# Fitting a nanobody to a transposase zinc finger

A surface that mixes charged side chains, greasy patches and exposed backbone asks a binder to meet several needs at once. It must cover the nonpolar groups while finding partners for the polar groups it cuts off from water. Such a site lies on the zinc finger of an IS204/IS1001/IS1096/IS1165 transposase from Sphingomonas. All structures and outcomes here are computed by a structural model, so they are plausible but untested by experiment.

Target sequence: MGANTRLDSLSDLIKHKANVKLICPCGRVHIFDAERLNRYALLRSWNTQLEALRYRVRCTECQGRGVRLKATPEPPTLADPFPRTEVEWKRLHRRLRG

Starting nanobody: EVQLVESGGGLVQPGGSLRLSCAASGFTISKFVMSWVRQAPGKGLEWIGTIWSSGTIDYNPSLKSLVTISRDNSKNTLYLQMNSLRAEDTATYYCAAIDTKPKFYVEGGMPYWGQGTTVTVSS

Co-folded model of the target and the binder:
């Protein structure tokens, strides 16, 4: 991404076709699809600033909570946890609202 | 295919205890990250706790004194022991799971969920 581009929120990342790179203190790295993460965050009414989102993600290997989030042009890692179909999204939405 | 089935819910008096079970099939629970989550009527999801494949457990600090998560790998079953139950603990209780191939997940966003078991605490 260019040095003059602000990439502070998920809407910024999506506008610039970027994704979210997650880096755990334990050394694990993964890339989330920014659009699917944004959709989930909006369903949860979360602040979509990356600095706020870091407290909403968890590592599957350890219980560490100090994950860093960075913008990346790289494509999402294949094994991500987000819904891929509207049916799956609708099921998730029902669960989140009760 | 991954399936989770919760059981052990029901009507219980205030001050009582209850153990919920989550029977898993289609995967080995010791290789997954698993959580207990509850939803009171008309409310959003509340995270109870998570157990990692290593056996390490993290609890919601507001519930830590009231609950214990355990698992029995030979029965492929996750448990939630709840003590000193109050009316505010009335909820549908879910177990949820994610394999460790995704290196991260989001709160409340695990891909596999059971249908839930309902606990009613009533005097």
């Amino acid at each position: 991404m260019g040095a003059n581009t602000r990439l502070d929120s998920l809407s910024d990342l999506i506008k610039h076709k970027a994704n979210v790179k997650l880096i755990c203190p334990c050394g694990r790295v993964h890339i989330f699809d920014a659009e699917r993460l944004n959709r989930y965050a909006l369903l949860r009414s979360w602040n979509t600033q990356l600095e706020a989102l870091r407290y909403r993600v968890r590592c599957t290997e350890c219980q560490g909570r100090g994950v860093r989030l960075k913008a990346t042009p790289e494509p999402p890692t294949l094994a991500d946890p987000f819904p891929r179909t509207e049916v799956e999204w609708k099921r998730l939405h029902r669960r989140l609202r009760g | 295919e991954v399936q989770l089935v919760e059981s052990g819910g029901g009507l219980v008096q205030p001050g009582g205890s209850l153990r919920l079970s989550c029977a898993a099939s289609g995967f080995t629970i010791s290789k997954f990250v698993m959580s207990w989550v509850r939803q009171a009527p008309g409310k959003g999801l509340e995270w109870i706790g998570t157990i990692w494949s290593s056996g390490t457990i993290d609890y919601n600090p507001s519930l830590k004194s009231l609950v214990t998560i355990s698992r029995d790998n030979s029965k492929n079953t996750l448990y939630l022991q709840m003590n000193s139950l109050r009316a505010e603990d009335t909820a549908t209780y879910y177990c949820a799971a994610i394999d460790t191939k995704p290196k991260f997940y989001v709160e409340g966003g695990m891909p596999y969920w059971g249908q839930g078991t309902t606990v009613t605490v009533s005097s």

Residues are numbered sequentially along each chain, without an antibody numbering scheme. The nanobody's third binding loop, CDR3, starts out hydrogen bonded to the backbone of target R56, R58 and T60, while CDR2 lies against target R58 and Q63. Each candidate makes one or two swaps in the best design so far and is compared with it.

## K103G

The CDR3 swap K103G is predicted to bind more weakly. The lysine rests against target R28 and H30 and hydrogen bonds to the backbone of V29. Glycine keeps the backbone bonds to target T60 but gives up those side-chain contacts, and the neighbouring hydrogen bonds rearrange. In this version of the loop the exchange appears unfavorable, and lysine stays.

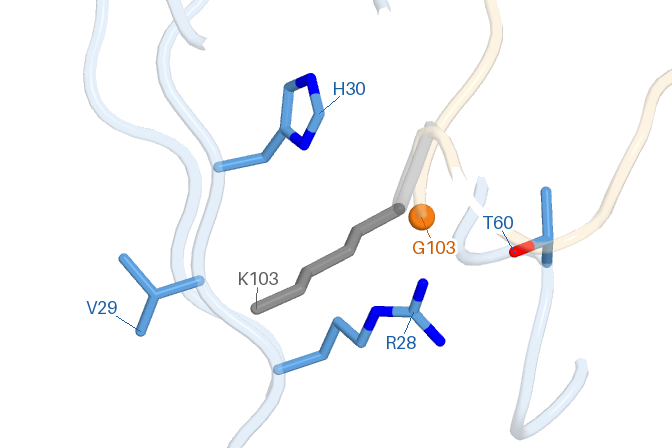
K103G, with the old side chain gray, the new residue orange, and target R28, V29, H30 and T60 blue. In every panel, a dashed line is a polar contact in that particular model; the text follows the consensus of the predictions, so the two can differ.

## V106I

With V106I in CDR3, the candidate ranks far lower. Valine sits among the aromatic rings of target Y40, W46 and F82. The isoleucine version cannot be placed reliably, so its contacts are unknown. One extra carbon may overcrowd this spot, and valine is retained.

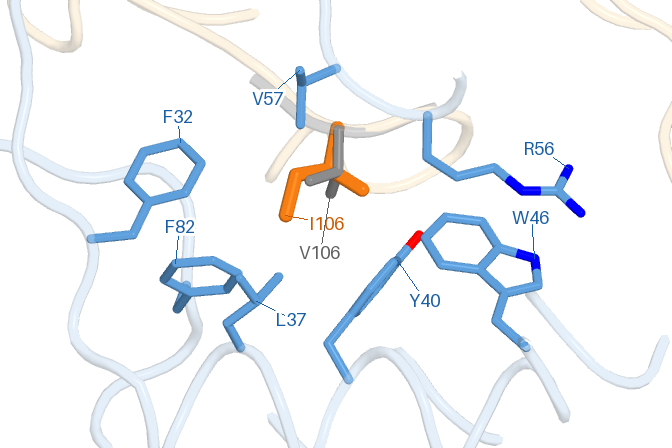
V106I among target residues including F32, Y40, W46 and F82.

## V33Q

The predicted effect of V33Q in CDR1 is strongly negative. Valine touches target T60, whereas glutamine leaves the model without a trustworthy arrangement of the complex. A longer, polar side chain may be a poor substitute at this compact contact. The swap is dropped.

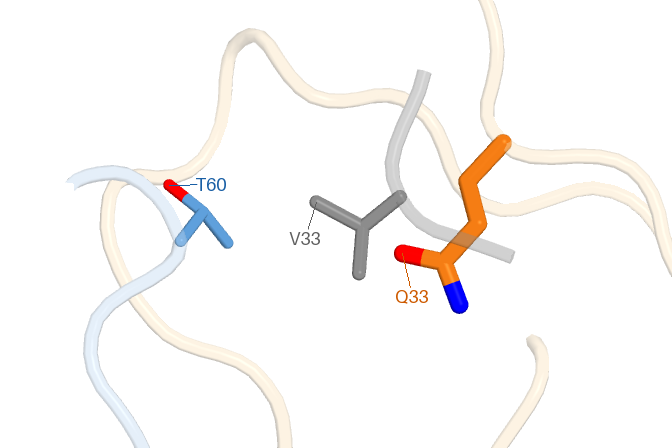
V33Q beside target T60.

## P102Y

P102Y in CDR3 is predicted to bind more tightly. Proline lies against target A79; tyrosine extends that contact to D80 and P81 and preserves the backbone bond to target T60. Broader coverage of this target loop probably outweighs the packing lost between binder T100 and target T60. The swap is carried forward.

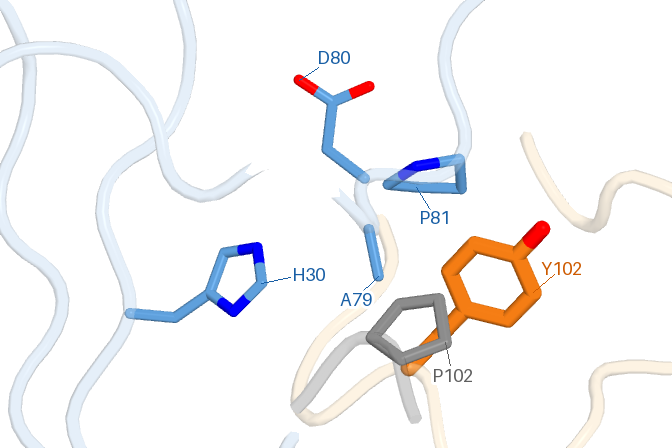
P102Y with target H30, A79, D80 and P81.

## Y105W

The modelled interface deteriorates with Y105W in CDR3. Both residues pair with the backbone of target R58 and lean against that residue, but only tyrosine also touches target T60. The larger ring gains no new partner and seems to fit less well, so tyrosine remains.

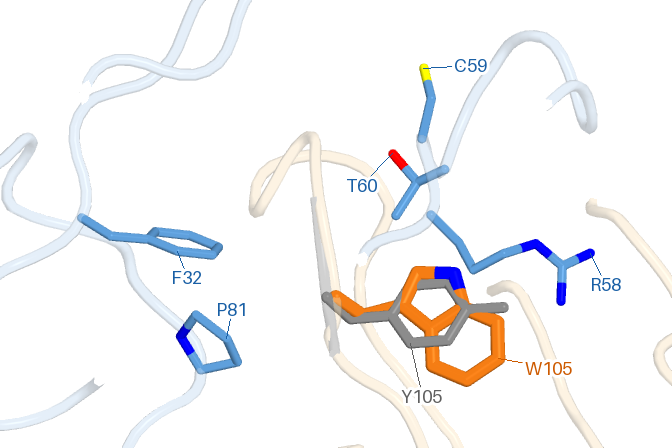
Y105W near target R58, C59 and T60.

## T56L+E107V

Together, T56L in CDR2 and E107V in CDR3 leave the ranking about unchanged. Leucine settles against target Q63, which threonine only grazes. Valine loses glutamate's salt bridge to target R56, but keeps the backbone bonds to target Y40, R44 and R56 and adds contact with R58. The swaps may each be neutral or may cancel. Neither is kept.

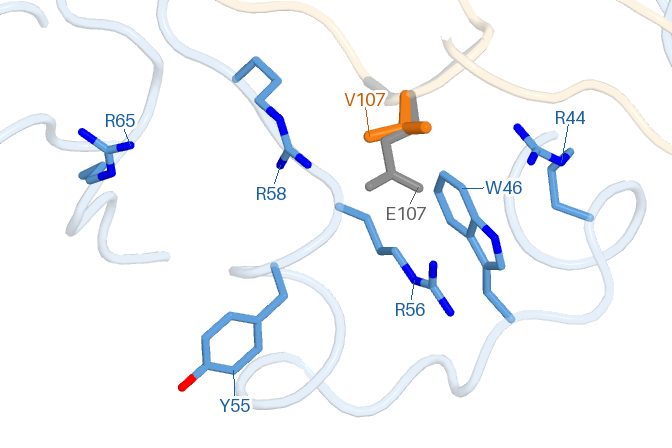
E107V with target R44, W46, R56 and R58.

## K103G alongside Y102

Made with binder Y102 in place, K103G ranks higher. Lysine's contacts with target R28, V29 and H30 again disappear. The backbone of binder Y102 switches its bond from target T60 to H30, while binder W52 and T100 gain packing on target R58 and T60, respectively.

A similar backbone switch occurs in the proline version, so it cannot alone explain the reversal. Glycine's flexibility may suit the loop better once its neighbour is tyrosine. The swap joins the best design so far.

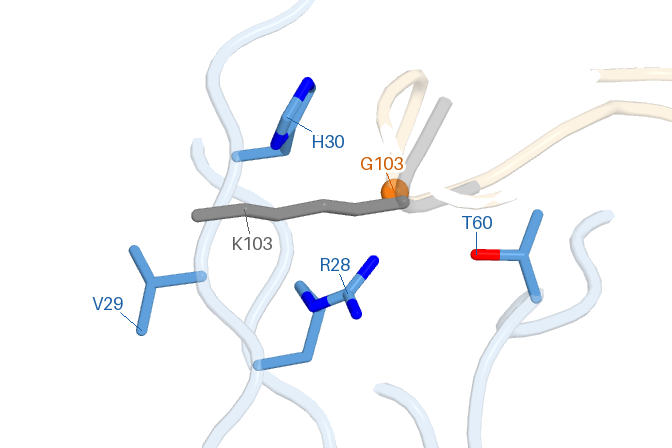
K103G with target R28, V29, H30 and T60.

## G109L

The modelled interface improves with G109L in CDR3. Glycine offers only a backbone bond to target Y40. Leucine preserves it and lays a side chain against target Y40, P81 and F82. Covering this hydrophobic patch likely outweighs the contacts lost elsewhere, and leucine is adopted.

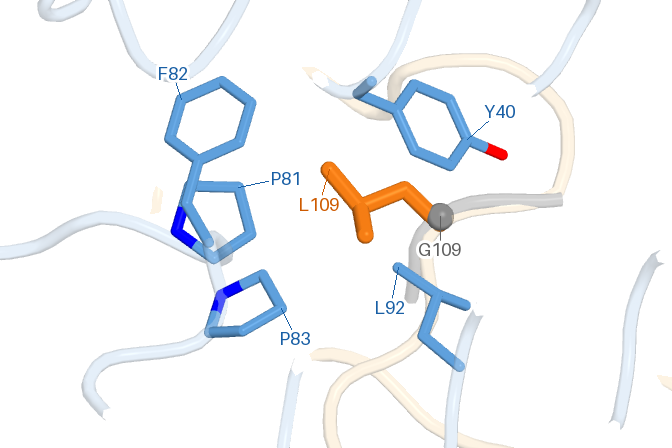
G109L beside target Y40, P81 and F82.

## W52Y

W52Y in CDR2 is predicted to be harmful. Tryptophan spans target R58 and Q63, while tyrosine reaches only Q63. The backbone bonds from binder G103 to target R28 and from binder L109 to target Y40 also go. The broad indole ring may make a better platform for arginine, and it stays.

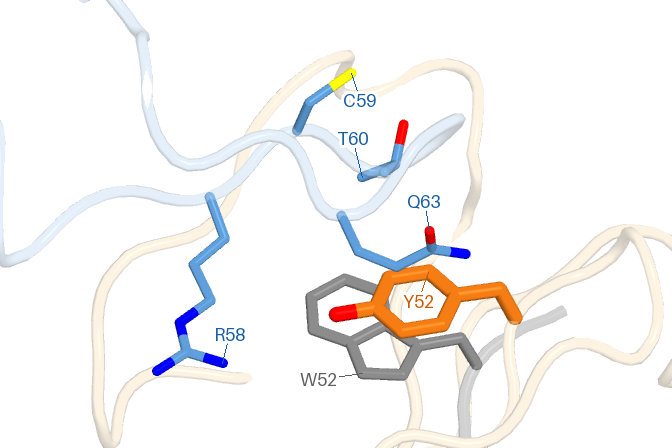
W52Y with target R58, C59, T60 and Q63.

## E107D

E107D in CDR3 is predicted to be harmless, with no clear gain. The shorter aspartate forms its salt bridge with target R65 instead of R56, while the backbone bonds persist. As with valine here, this suggests that the backbone matters more than a particular charge pair. Glutamate remains.

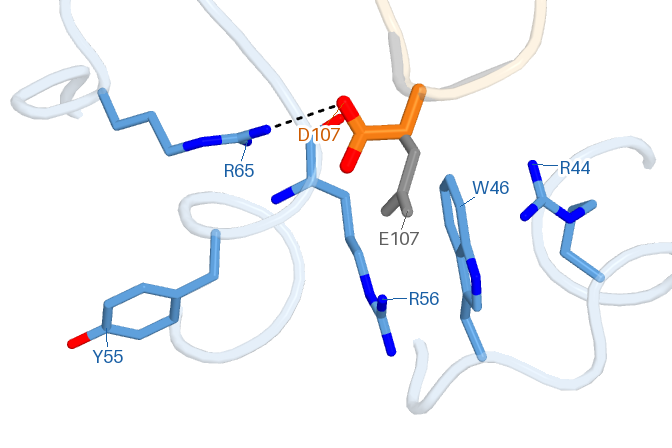
E107D near target R44, W46, R56 and R65.

## G103Q

G103Q in CDR3 is predicted to bind much more weakly. Glutamine recovers lysine-like contacts with target R28 and V29. However, binder Y102 loses its bond to target H30, and binder F104 and P111 part from target F32 and P81, respectively. A long side chain here may now unsettle the surrounding loop, so glycine is retained.

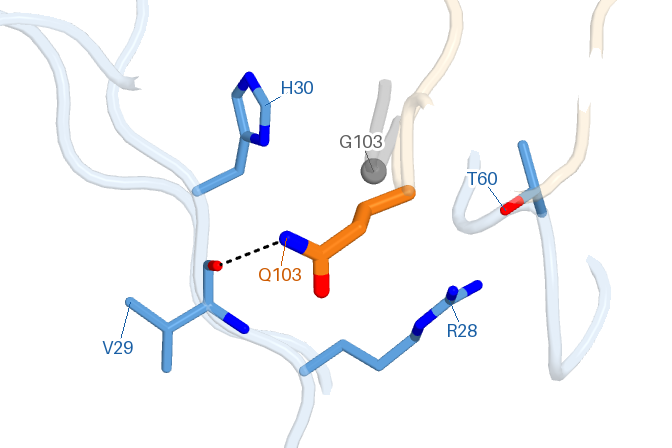
G103Q with target R28, V29, H30 and T60.

## W52N

The candidate carrying W52N in CDR2 ranks lower. Asparagine still touches target Q63 and adds a hydrogen bond to the backbone of E61, but leaves R58. Binder F104 and Y105 pick up contact with that arginine, apparently without replacing what tryptophan supplies. The swap is discarded.

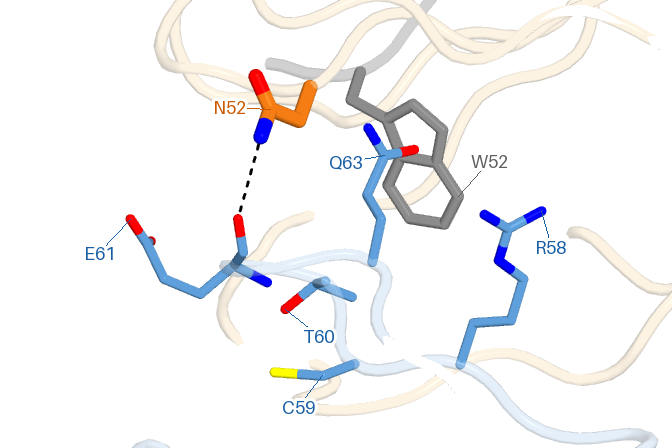
W52N near target R58, E61 and Q63.

## F104L+Y105E

The modelled interface deteriorates sharply with F104L+Y105E in CDR3. Phenylalanine fills a pocket lined by target L22, I23, C24, R28, V29, H30, F32, C59 and V67. Of these, leucine reaches only L22, F32, C59 and V67. Glutamate keeps tyrosine's backbone pairing with target R58. An underfilled pocket is a plausible cause, though the two effects cannot be separated. Both swaps are dropped.

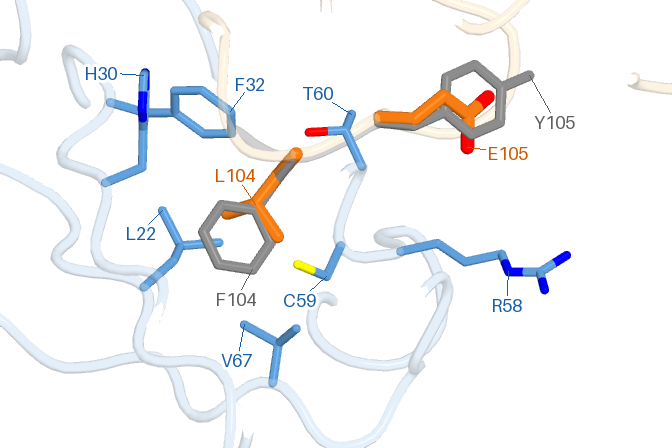
F104L+Y105E with target L22, H30, F32, R58, C59 and V67.

## W52Q

W52Q in CDR2 has a strongly negative predicted effect. Glutamine hydrogen bonds to the backbone of target C62 but gives up tryptophan's packing on both R58 and Q63. Losing both partners may explain why it fares worse than tyrosine or asparagine. Tryptophan stays.

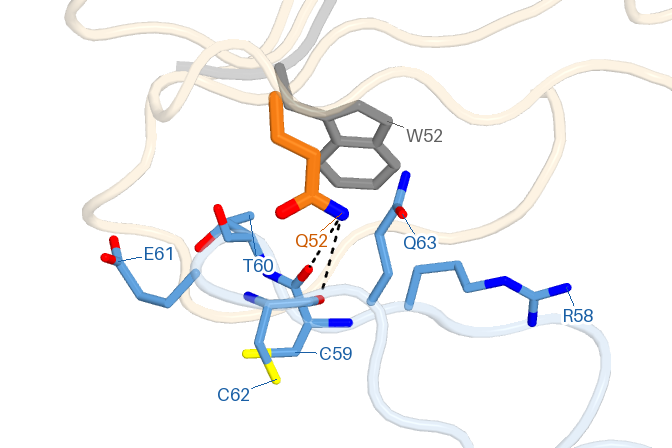
W52Q near target R58, C62 and Q63.

## F104W

With F104W in CDR3, the design ranks far lower. Tryptophan still occupies the pocket, but trades target R28 and V29 for V57 and R58, and binder P111 loses touch with target P81. The contacts remain extensive and do not readily explain so large a drop. The bigger ring may strain the fit, and phenylalanine is kept.

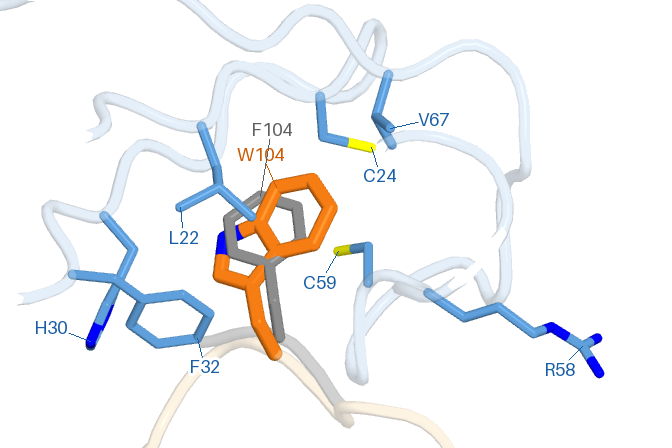
F104W among target L22, C24, H30, F32, R58, C59 and V67.

## D58W

D58W in CDR2 is predicted to be very harmful. The binder's aspartate forms a salt bridge with target R58. Tryptophan lies against target R58 and R65 but cannot balance their positive charge. Added surface appears a poor exchange for the ion pair, and the swap is rejected.

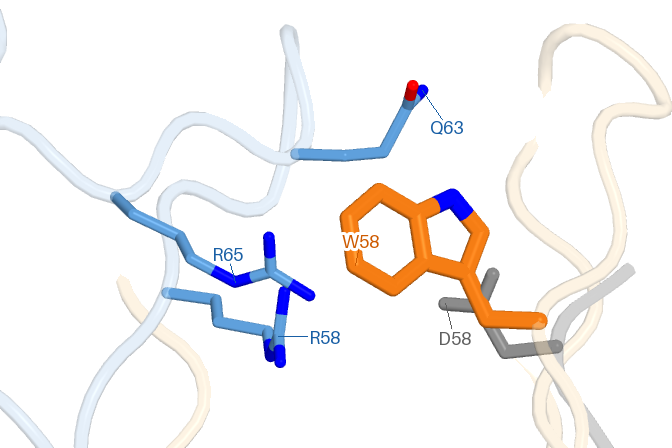
D58W with target R58, Q63 and R65.

## D58N

D58N in CDR2 is predicted to bind more weakly. Asparagine is nearly the size of aspartate but neutral, and the salt bridge to target R58 dwindles to a glancing contact. This closer comparison points to the charge itself as useful. Aspartate remains.

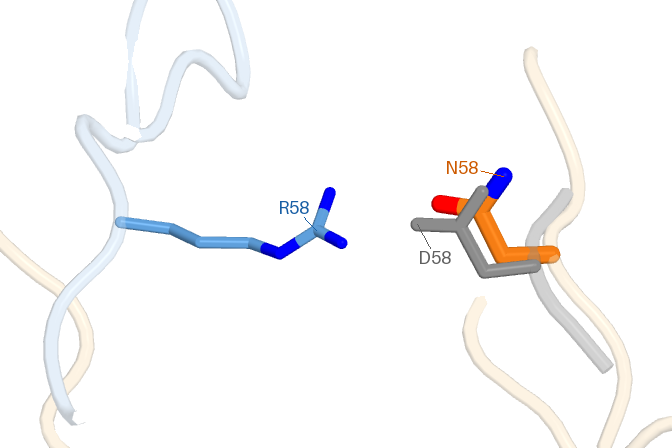
D58N beside target R58.

## L109I

The predicted effect of L109I in CDR3 is negative. Isoleucine covers target Y40, P81 and F82 as leucine does, and even reaches L92, but the backbone bond to Y40 is lost, as is that from binder G103 to target R28. Branching closer to the main chain may shift the loop. Leucine is retained.

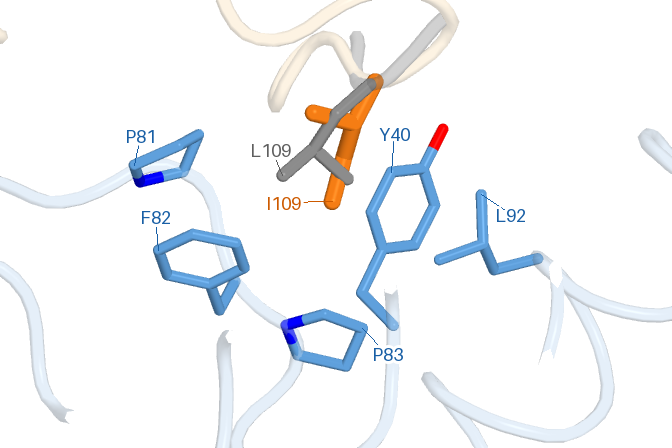
L109I with target Y40, P81, F82 and L92.

## S54Y+I98T

The pair S54Y in CDR2 and I98T in CDR3 is predicted to be helpful. Serine scarcely reaches target Q63, whereas tyrosine covers E61, C62 and Q63 and hydrogen bonds to the backbone of C62. Nearby, binder T56 gains a hydrogen bond to target Q63 as binder W52 lets go of it. Threonine at binder position 98 largely gives up isoleucine's contact with target P81. The new CDR2 contacts could account for the gain, but neither swap is tested alone. Both are kept.

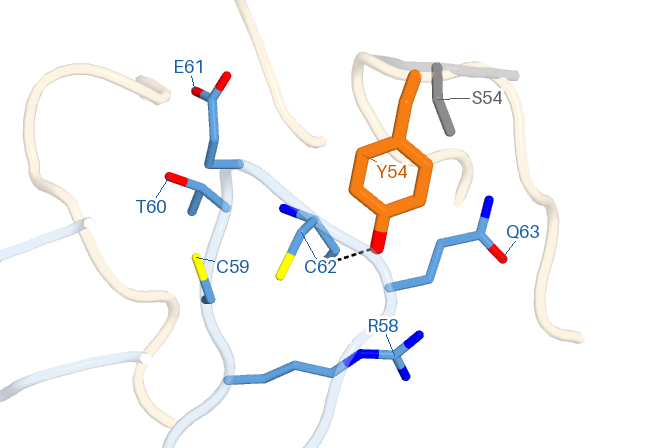
S54Y near target E61, C62 and Q63.

## S54Y+I98T+P102Y+K103G+G109L

The best design overall combines these five swaps. It ranks far higher than the starting nanobody, and its interface is predicted with confidence.

Final nanobody: EVQLVESGGGLVQPGGSLRLSCAASGFTISKFVMSWVRQAPGKGLEWIGTIWSYGTIDYNPSLKSLVTISRDNSKNTLYLQMNSLRAEDTATYYCAATDTKYGFYVEGLMPYWGQGTTVTVSS

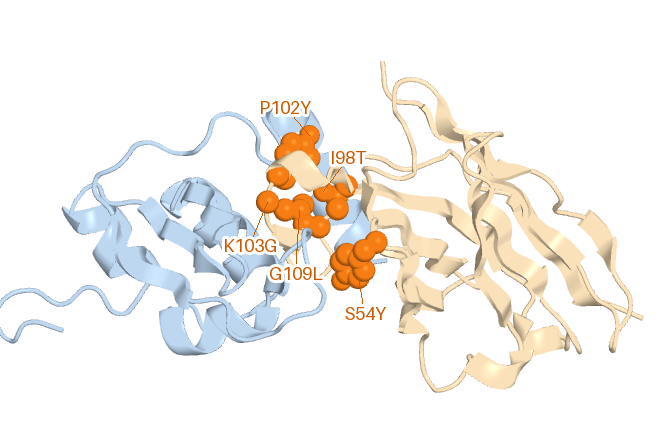
The whole final complex, with the target pale blue, the binder pale orange and the side chains that differ from the start as orange spheres.

## What this target wants from a binder

The predictions favor a CDR3 whose backbone pairs with target R56, R58 and T60 and whose side chains match their surroundings closely in size. That means phenylalanine at binder position 104 for the pocket, tyrosine at 105 and valine at 106. Tyrosine at binder 102 and leucine at 109 extend the coverage over target A79 to F82. Glycine is favored at binder 103 when tyrosine precedes it, but not when proline does. Binder position 107 seems more tolerant, with its backbone bonds surviving both replacements.

In CDR2, the predictions favor tryptophan at 52 and a negative charge at 58, both facing target R58. Binder Y54, tested only together with T98, adds coverage of target E61 to Q63.

The changes to avoid, by these predictions, are enlarging binder V33, F104, Y105 or V106, shrinking W52, neutralizing D58, and placing glutamine at 103 or isoleucine at 109. The pair F104L+Y105E is also disfavored. Extra bulk appears most useful where a small residue leaves nearby target surface uncovered.